Mutating a nanobody against a barstar domain protein

The target was a barstar (barnase inhibitor) domain-containing protein from Propionibacteriales, and the sequence used may be one domain of it. Its site combined a hydrophobic patch with a neighboring, mostly acidic stretch of helix and loop.

Target sequence: MSQLDLLLAGELTPGVYRWPAAPPTVKAKAVVDQEGWHFVDLDTTTVVDKAGLLDAVAKNLGFPAYLGRSFDAFADLLAEVRDEHGVVLWWQGWAGLAELNPQATELALAEFATRAADREQGVLAVVVAGPGPVLDVPTWE

Starting nanobody: EVQLVESGGGLVQAGGSLRLSCVASGITIKGHILAWYRQPPGNERDWVATIAYRKTYYADSVKGRFTVSRDNAKNTLYLQMNSLEPEDTATYYCWDAKYQIWGQGTLVTVSS

Predicted starting complex, target first:
Amino acid sequence: MSQLDLLLAGELTPGVYRWPAAPPTVKAKAVVDQEGWHFVDLDTTTVVDKAGLLDAVAKNLGFPAYLGRSFDAFADLLAEVRDEHGVVLWWQGWAGLAELNPQATELALAEFATRAADREQGVLAVVVAGPGPVLDVPTWE
Amino acid sequence: EVQLVESGGGLVQAGGSLRLSCVASGITIKGHILAWYRQPPGNERDWVATIAYRKTYYADSVKGRFTVSRDNAKNTLYLQMNSLEPEDTATYYCWDAKYQIWGQGTLVTVSS
């Protein structure tokens, strides 16, 4: 039973988690979908800054990329990311952004953690999937 | 069976109004991010409006004229279109972000 399974069962606190040995995105999505949660695929492989990160989240939610950039802050965008069961925000392709723009990565992680801690906005967990630089977040084995 | 079914399209004169409906079945749309898109004849599908958890969002070309809303009890998304122009002629589609599914579309024709 994976840590993802424990999260979806309500046996882990929602938060930001690193998973270096994460399964392929398609398998993670299938598991999340089966439990009725909303899977948000955040692929930042080509993203170099905060604006691009906001665009990537917005695009997955059916906003045009331009509209995503009109949000004043990450918090405003994340407040729209809700589901009655919960949301798994699956952050893949993050290592390049973390290397190129560590400040944008750190700001994003802080905003994700703040949103995840605010249970009044609904259940949100962020999984930072795949290998990369060391991050100051709990790690799934 | 999960479906989105649009209705309410038709022929209307410029300056007129029309309300589109998108009825969901097999899923409950409460709390979902839902959107309207349109495809003008011979053109690409364009974003029109989105209803999210806190706010509604509109393309510049429809802002002030169109209003998106939802009725959770009827499991239905609406698009109220006022002050219609010939450039609004298109097939209108609804879309659900969680399931990433489209409706079949409803045709709106605005005559001059």

Nothing was tested at the bench, so all structures and effects on binding here are computational predictions. Residues are numbered sequentially along each chain, not by an antibody scheme.

The hydrophobic patch comprised target L61, F63, P64, L67 and F71, and was covered at the start by binder I33 in CDR1, W47 in the framework, T50 and Y57 in CDR2, and W95 and A97 in CDR3. The charged stretch included target E80, R82, D83 and E84. The binder's CDR2 gathered around target E80, while binder K98 formed a salt bridge with target D83. All mutations were in the binder, and each mutant was made from and compared with the best design so far, called the parent.

1. I33→W/Y57→F ranked lower than the parent and was dropped. Binder W33 kept the isoleucine's contact with target L61 and also reached target F63 and E80, hydrogen bonding to the latter's backbone. Binder F57 stayed against target F63 and F71 but, lacking a hydroxyl, lost the hydrogen bond to target E80. With gains at one position and losses at the other, the contacts did not reveal which mutation was responsible.

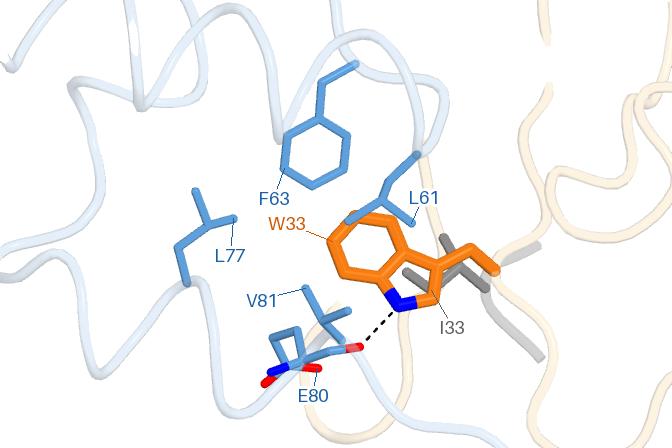
Binder I33→W is shown with the old side chain in gray, the new one in orange, and target residues including L61, F63 and E80 in blue. These views use one predicted model apiece and draw its polar contacts as dashes; the text goes by what most predictions agree on, which may be fewer bonds.

2. Predicted affinity decreased with Y53→R/W95→R, so the parent stayed. Binder Y53 had rested against target R82 and hydrogen bonded to it, whereas arginine put a second positive charge there. Binder W95 had covered target L61 and G62, but its replacement only grazed target N60 and G62. Charge repulsion and the loss of a broad aromatic surface may both have contributed.

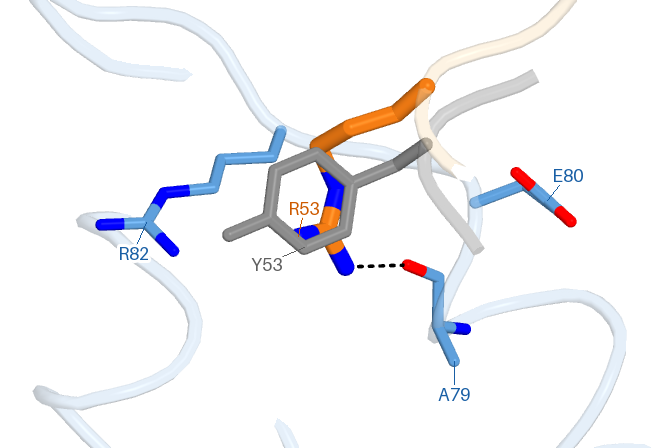
Binder Y53→R is shown beside target A79, E80 and R82.

3. T50→L/Y57→T/A97→Y was strongly disfavored by the calculation and was discarded. In the parent, binder T50 and Y57 both met target F63, and binder A97 met target L61. The mutant could not be placed reliably on the target, so its contacts were unknown. Enlarging two small residues while removing a ring may have spoiled the fit to the hydrophobic patch.

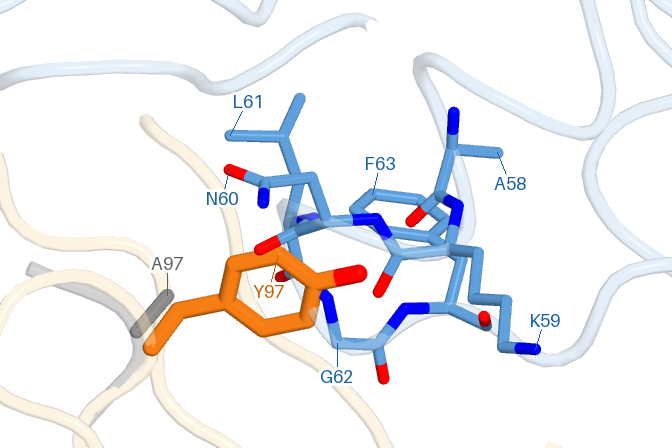
Binder A97→Y, with the mutant overlaid on the parent's pose, is shown near target N60, L61 and G62.

4. A52→N/Y57→M/A97→N ranked far lower, leaving the parent in place. The binder's two alanines had touched target E80 and L61, and its tyrosine had spanned target F63, F71 and E80. No dependable arrangement emerged for the mutant. Asparagine is costly to bury without hydrogen-bond partners and methionine lacks a flat ring, but these were only possible explanations.

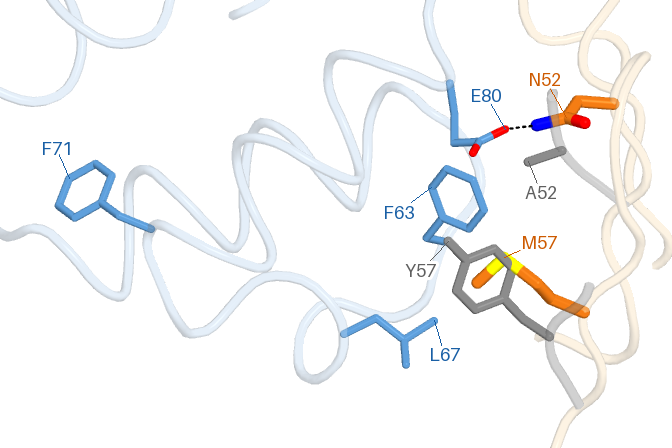
Binder Y57→M and A52→N appear with target F63, L67, F71 and E80.

5. The mutant Y53→R/Y57→I was predicted to bind more weakly and was not kept. Binder R53 retained the backbone hydrogen bond to target E80 but again sat near the positive charge of target R82. Binder I57 touched target F63 and L67, giving up the tyrosine's contacts with target F71 and E80. Both mutants with arginine at position 53 had now fallen behind, consistent with repulsion, although neither isolated it.

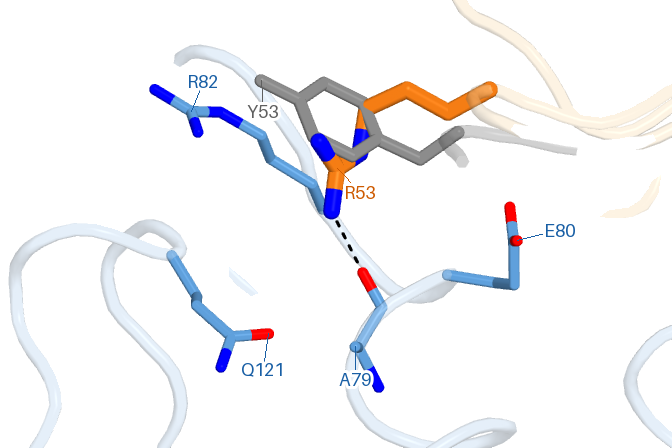
Binder Y53→R is drawn with target A79, E80, R82 and Q121.

6. T50→R/Y53→N/K55→T was expected to hurt binding greatly, and the parent was retained. Binder T50 had lain against target F63, while binder Y53 and K55 had held target E80 through backbone hydrogen bonds. The modelled complex was too uncertain to read new contacts from. A long, charged arginine beside the hydrophobic patch was one plausible liability.

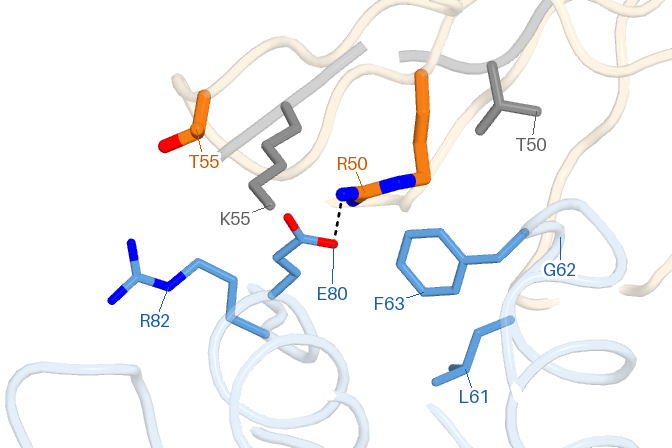
Binder T50→R and K55→T are shown with target L61, F63, E80 and R82.

7. With G31→Y/Y53→H/R54→L, predicted affinity increased, and this mutant became the parent. Binder G31 had only brushed target R82, whereas tyrosine reached target E84. Binder H53 stayed against target E80 and R82, now hydrogen bonding to the arginine's backbone. Binder L54 preserved the contacts with target A79 and E80, suggesting that these needed no positive charge. The added CDR1 surface may have helped, but the credit belonged to the three mutations together.

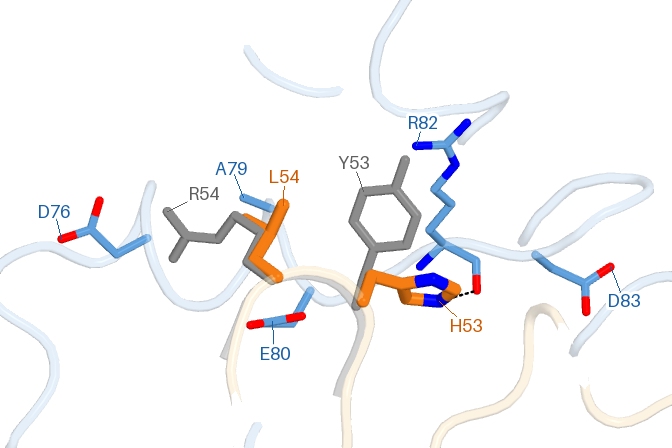
Binder R54→L and Y53→H appear beside target A79, E80 and R82.

8. Y31→V/L54→M/Y57→F ranked about level with the parent and was not adopted. Binder V31 traded contact with target E84 for target R82 and D83, and binder M54 behaved like the leucine. Binder F57 lost the hydrogen bond to target E80 but still lay against target F63, L67 and F71, while binder H53 gained a hydrogen bond to target R82. Either the hydroxyl at position 57 mattered little or the other changes offset its loss.

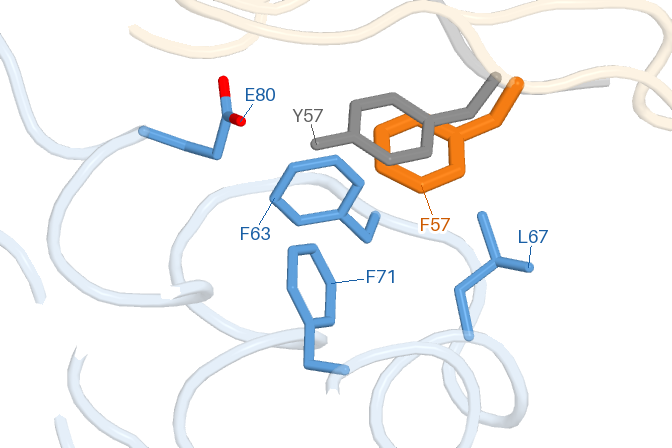
Binder Y57→F is shown among target F63, L67, F71 and E80.

9. The calculation disfavored Y31→I/Y57→L, so the parent stood. Binder I31 still touched target E84. Binder L57 kept target F63 and L67 but no longer reached target F71 or E80, and binder W47 lost contact with target L67. Leucine, like isoleucine earlier, missed a phenylalanine that a ring could reach, which suggested that hydrophobicity alone was not enough at position 57.

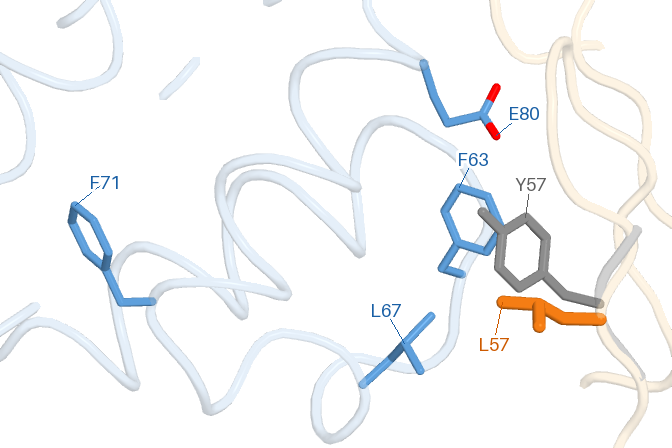
Binder Y57→L is drawn with target F63, L67, F71 and E80.

10. A52→S/L54→S was predicted to bind more tightly and was carried forward. Each serine added a hydrogen bond to target E80, and binder S52 also touched target F63. In exchange, position 54 gave up its packing against target A79 and E80, and binder K55 and Y57 lost their hydrogen bonds to that glutamate, although the lysine now leaned against it. Small hydroxyl groups are good partners for a carboxylate, which may explain the net gain.

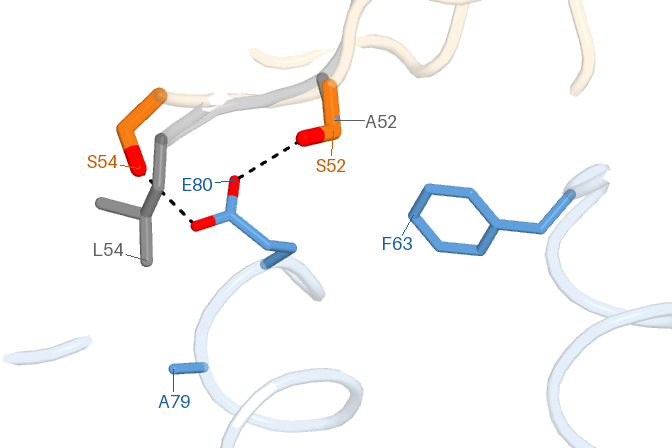
Binder A52→S and L54→S are shown with target F63, A79 and E80.

11. Predicted affinity fell sharply for Y31→N/A97→I/K98→R, which was set aside. In this parent, binder Y31 lay across target R82, D83 and E84, and binder A97 made only glancing contact. Binder K98 touched target H38, paired with target D83 and hydrogen bonded to the backbone of target G36. The mutant had no trustworthy placement, so the cause could not be traced.

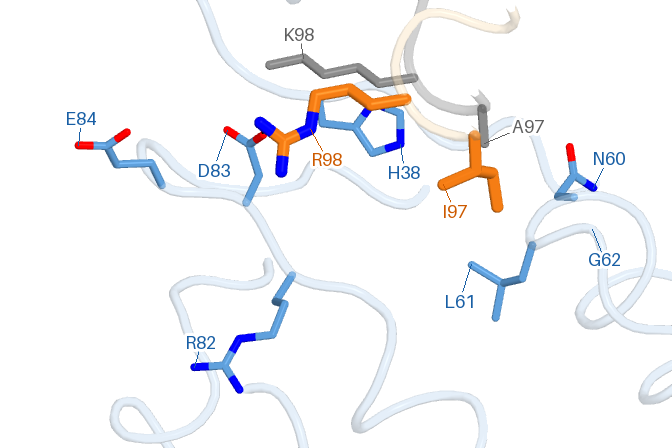
Binder K98→R and A97→I appear with target H38, L61, G62 and D83.

12. T28→L/Y31→R/S54→D ranked far below the parent and was discarded. Binder R31 replaced the tyrosine's broad contact with a salt bridge to target E84, while binder L28 and D54 made no lasting contact with the target. The hydrogen bonds from position 54 to target E80 disappeared, plausibly because two carboxylates repel. New interactions elsewhere, including a salt bridge from binder K55 to target E80, did not compensate.

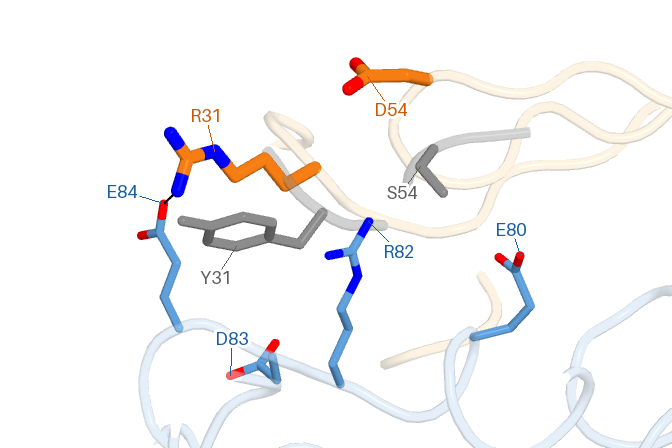
Binder Y31→R and S54→D are drawn beside target E80, R82, D83 and E84.

13. T28→S/S54→L/Y57→F was favored by the calculation and became the parent. Binder S28 hydrogen bonded to target E84, which the threonine had only skimmed, and binder K30 settled against the same residue. Binder L54 restored packing against target A79 and E80, though binder S52 and K55 lost theirs with that glutamate. Binder F57 added target F71 to its contacts with target F63 and L67. The tyrosine had already lost its hydrogen bond in the preceding parent, so removing its hydroxyl probably cost little.

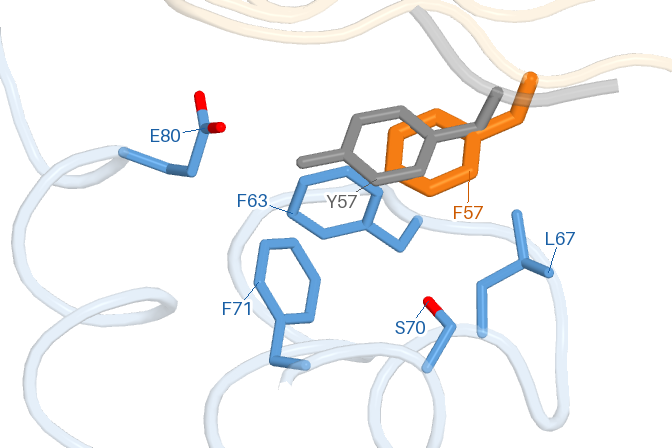
Binder Y57→F is shown with target F63, L67, S70 and F71.

14. I33→W/H53→Y/K98→R was predicted to bind much more weakly, and the parent remained. Binder W33 left target L61 and spread over target G62, F63, P64, F71 and E80. Binder Y53 matched the histidine's contacts, and binder R98 kept the salt bridge to target D83 but lost the hydrogen bond to target G36. Meanwhile, binder S28 and K30 let go of target E84, and binder Y31 lost a hydrogen bond to target R82. The bulky tryptophan may have gained its contacts by displacing the rest of CDR1.

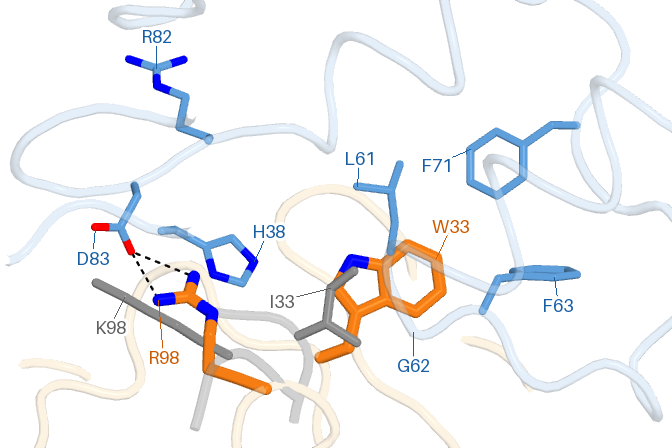
Binder I33→W and K98→R appear with target H38, L61, F63 and D83.

15. For Y31→N/L54→R/K98→R, predicted affinity decreased steeply, and none of the mutations was kept. Binder N31 touched only target R82, where the tyrosine had also covered target D83 and E84, and binder R54 scarcely reached target E80. Binder S28 and K30 again lost target E84. Binder R98 preserved the lysine's hydrogen bond and salt bridge, so the visible losses lay mainly in CDR1 and at position 54.

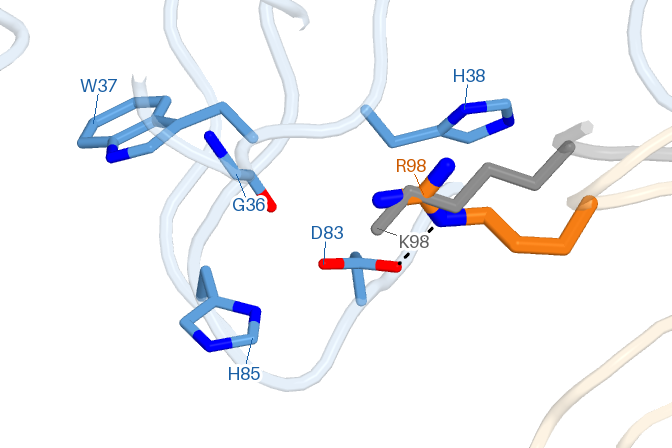
Binder K98→R is drawn among target G36, H38 and D83.

16. The calculation strongly disfavored Y31→N/S52→N, leaving the parent unchanged. The mutations removed the binder ring that covered target R82 through E84 and enlarged the serine that fitted between target F63 and E80. No reliable binding geometry was found. Lost surface at position 31 and crowding at position 52 were both reasonable guesses.

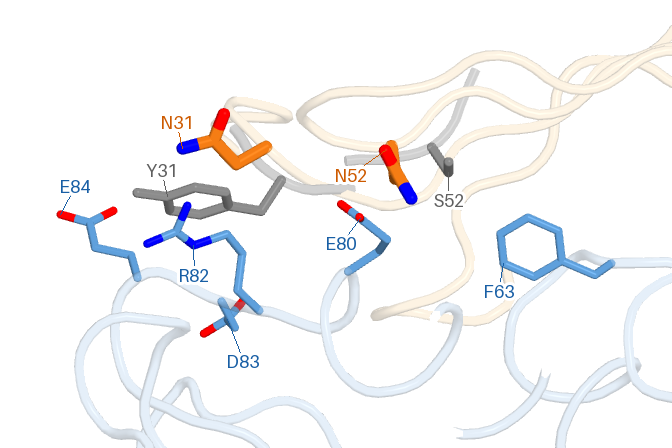
Binder Y31→N and S52→N are shown with target F63, E80, R82 and E84.

17. S52→T/W95→L/A97→L was expected to hurt binding severely and was rejected. Binder T52 kept the hydrogen bond to target E80. Binder L95 lost the tryptophan's steady contact with target G62, which binder L97 now touched instead. Despite new contacts with target Y66 and S70, binder K30 parted from target E84 and binder H53 lost its backbone hydrogen bond to target E80. Such scattered changes suggested that the nanobody had shifted on the site.

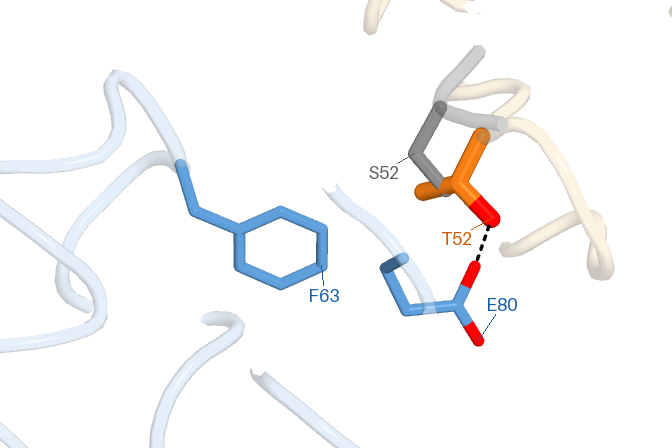
Binder S52→T appears beside target F63 and E80.

The best design was mutant 13, which differed from the start by T28→S/G31→Y/A52→S/Y53→H/R54→L/Y57→F. It ranked far higher than the starting nanobody, and its interface was predicted with confidence.

Final nanobody: EVQLVESGGGLVQAGGSLRLSCVASGISIKYHILAWYRQPPGNERDWVATISHLKTFYADSVKGRFTVSRDNAKNTLYLQMNSLEPEDTATYYCWDAKYQIWGQGTLVTVSS

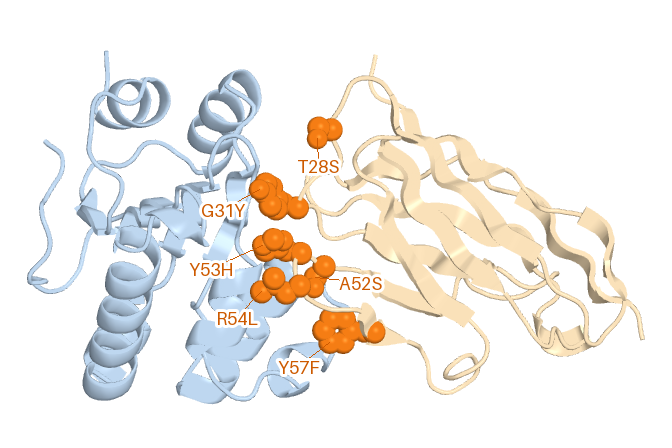
The whole final complex is shown with the target in pale blue, the binder in pale orange, and side chains that differ from the start as orange spheres.

Because every mutant combined mutations, the preferences at single positions remained inferences. Over the hydrophobic patch, the predictions favored an aromatic ring at binder position 57, with phenylalanine sufficient to meet target F63, L67 and F71. Binder I33, W47, T50 and W95 completed that surface. Around target E80, they favored a small hydrogen-bond donor, serine, at binder position 52, a ring such as histidine at 53 against target R82, and an uncharged residue at 54, where leucine and serine each appeared in improved designs. Along target R82 to E84, they favored binder Y31 supported by S28 and K30, with binder K98 linking target D83 and G36.

The predictions disfavored mutants that placed like charges together, as with binder R53 near target R82 or binder D54 near target E80. They also went against those that removed the ring at binder position 57 or 95, enlarged positions 33, 50 or 97, went beyond serine in size at 52, or carried N31 or R98. Extra contacts at one residue were no guarantee of a higher rank, and the designs the calculation preferred engaged the hydrophobic patch and the charged stretch together.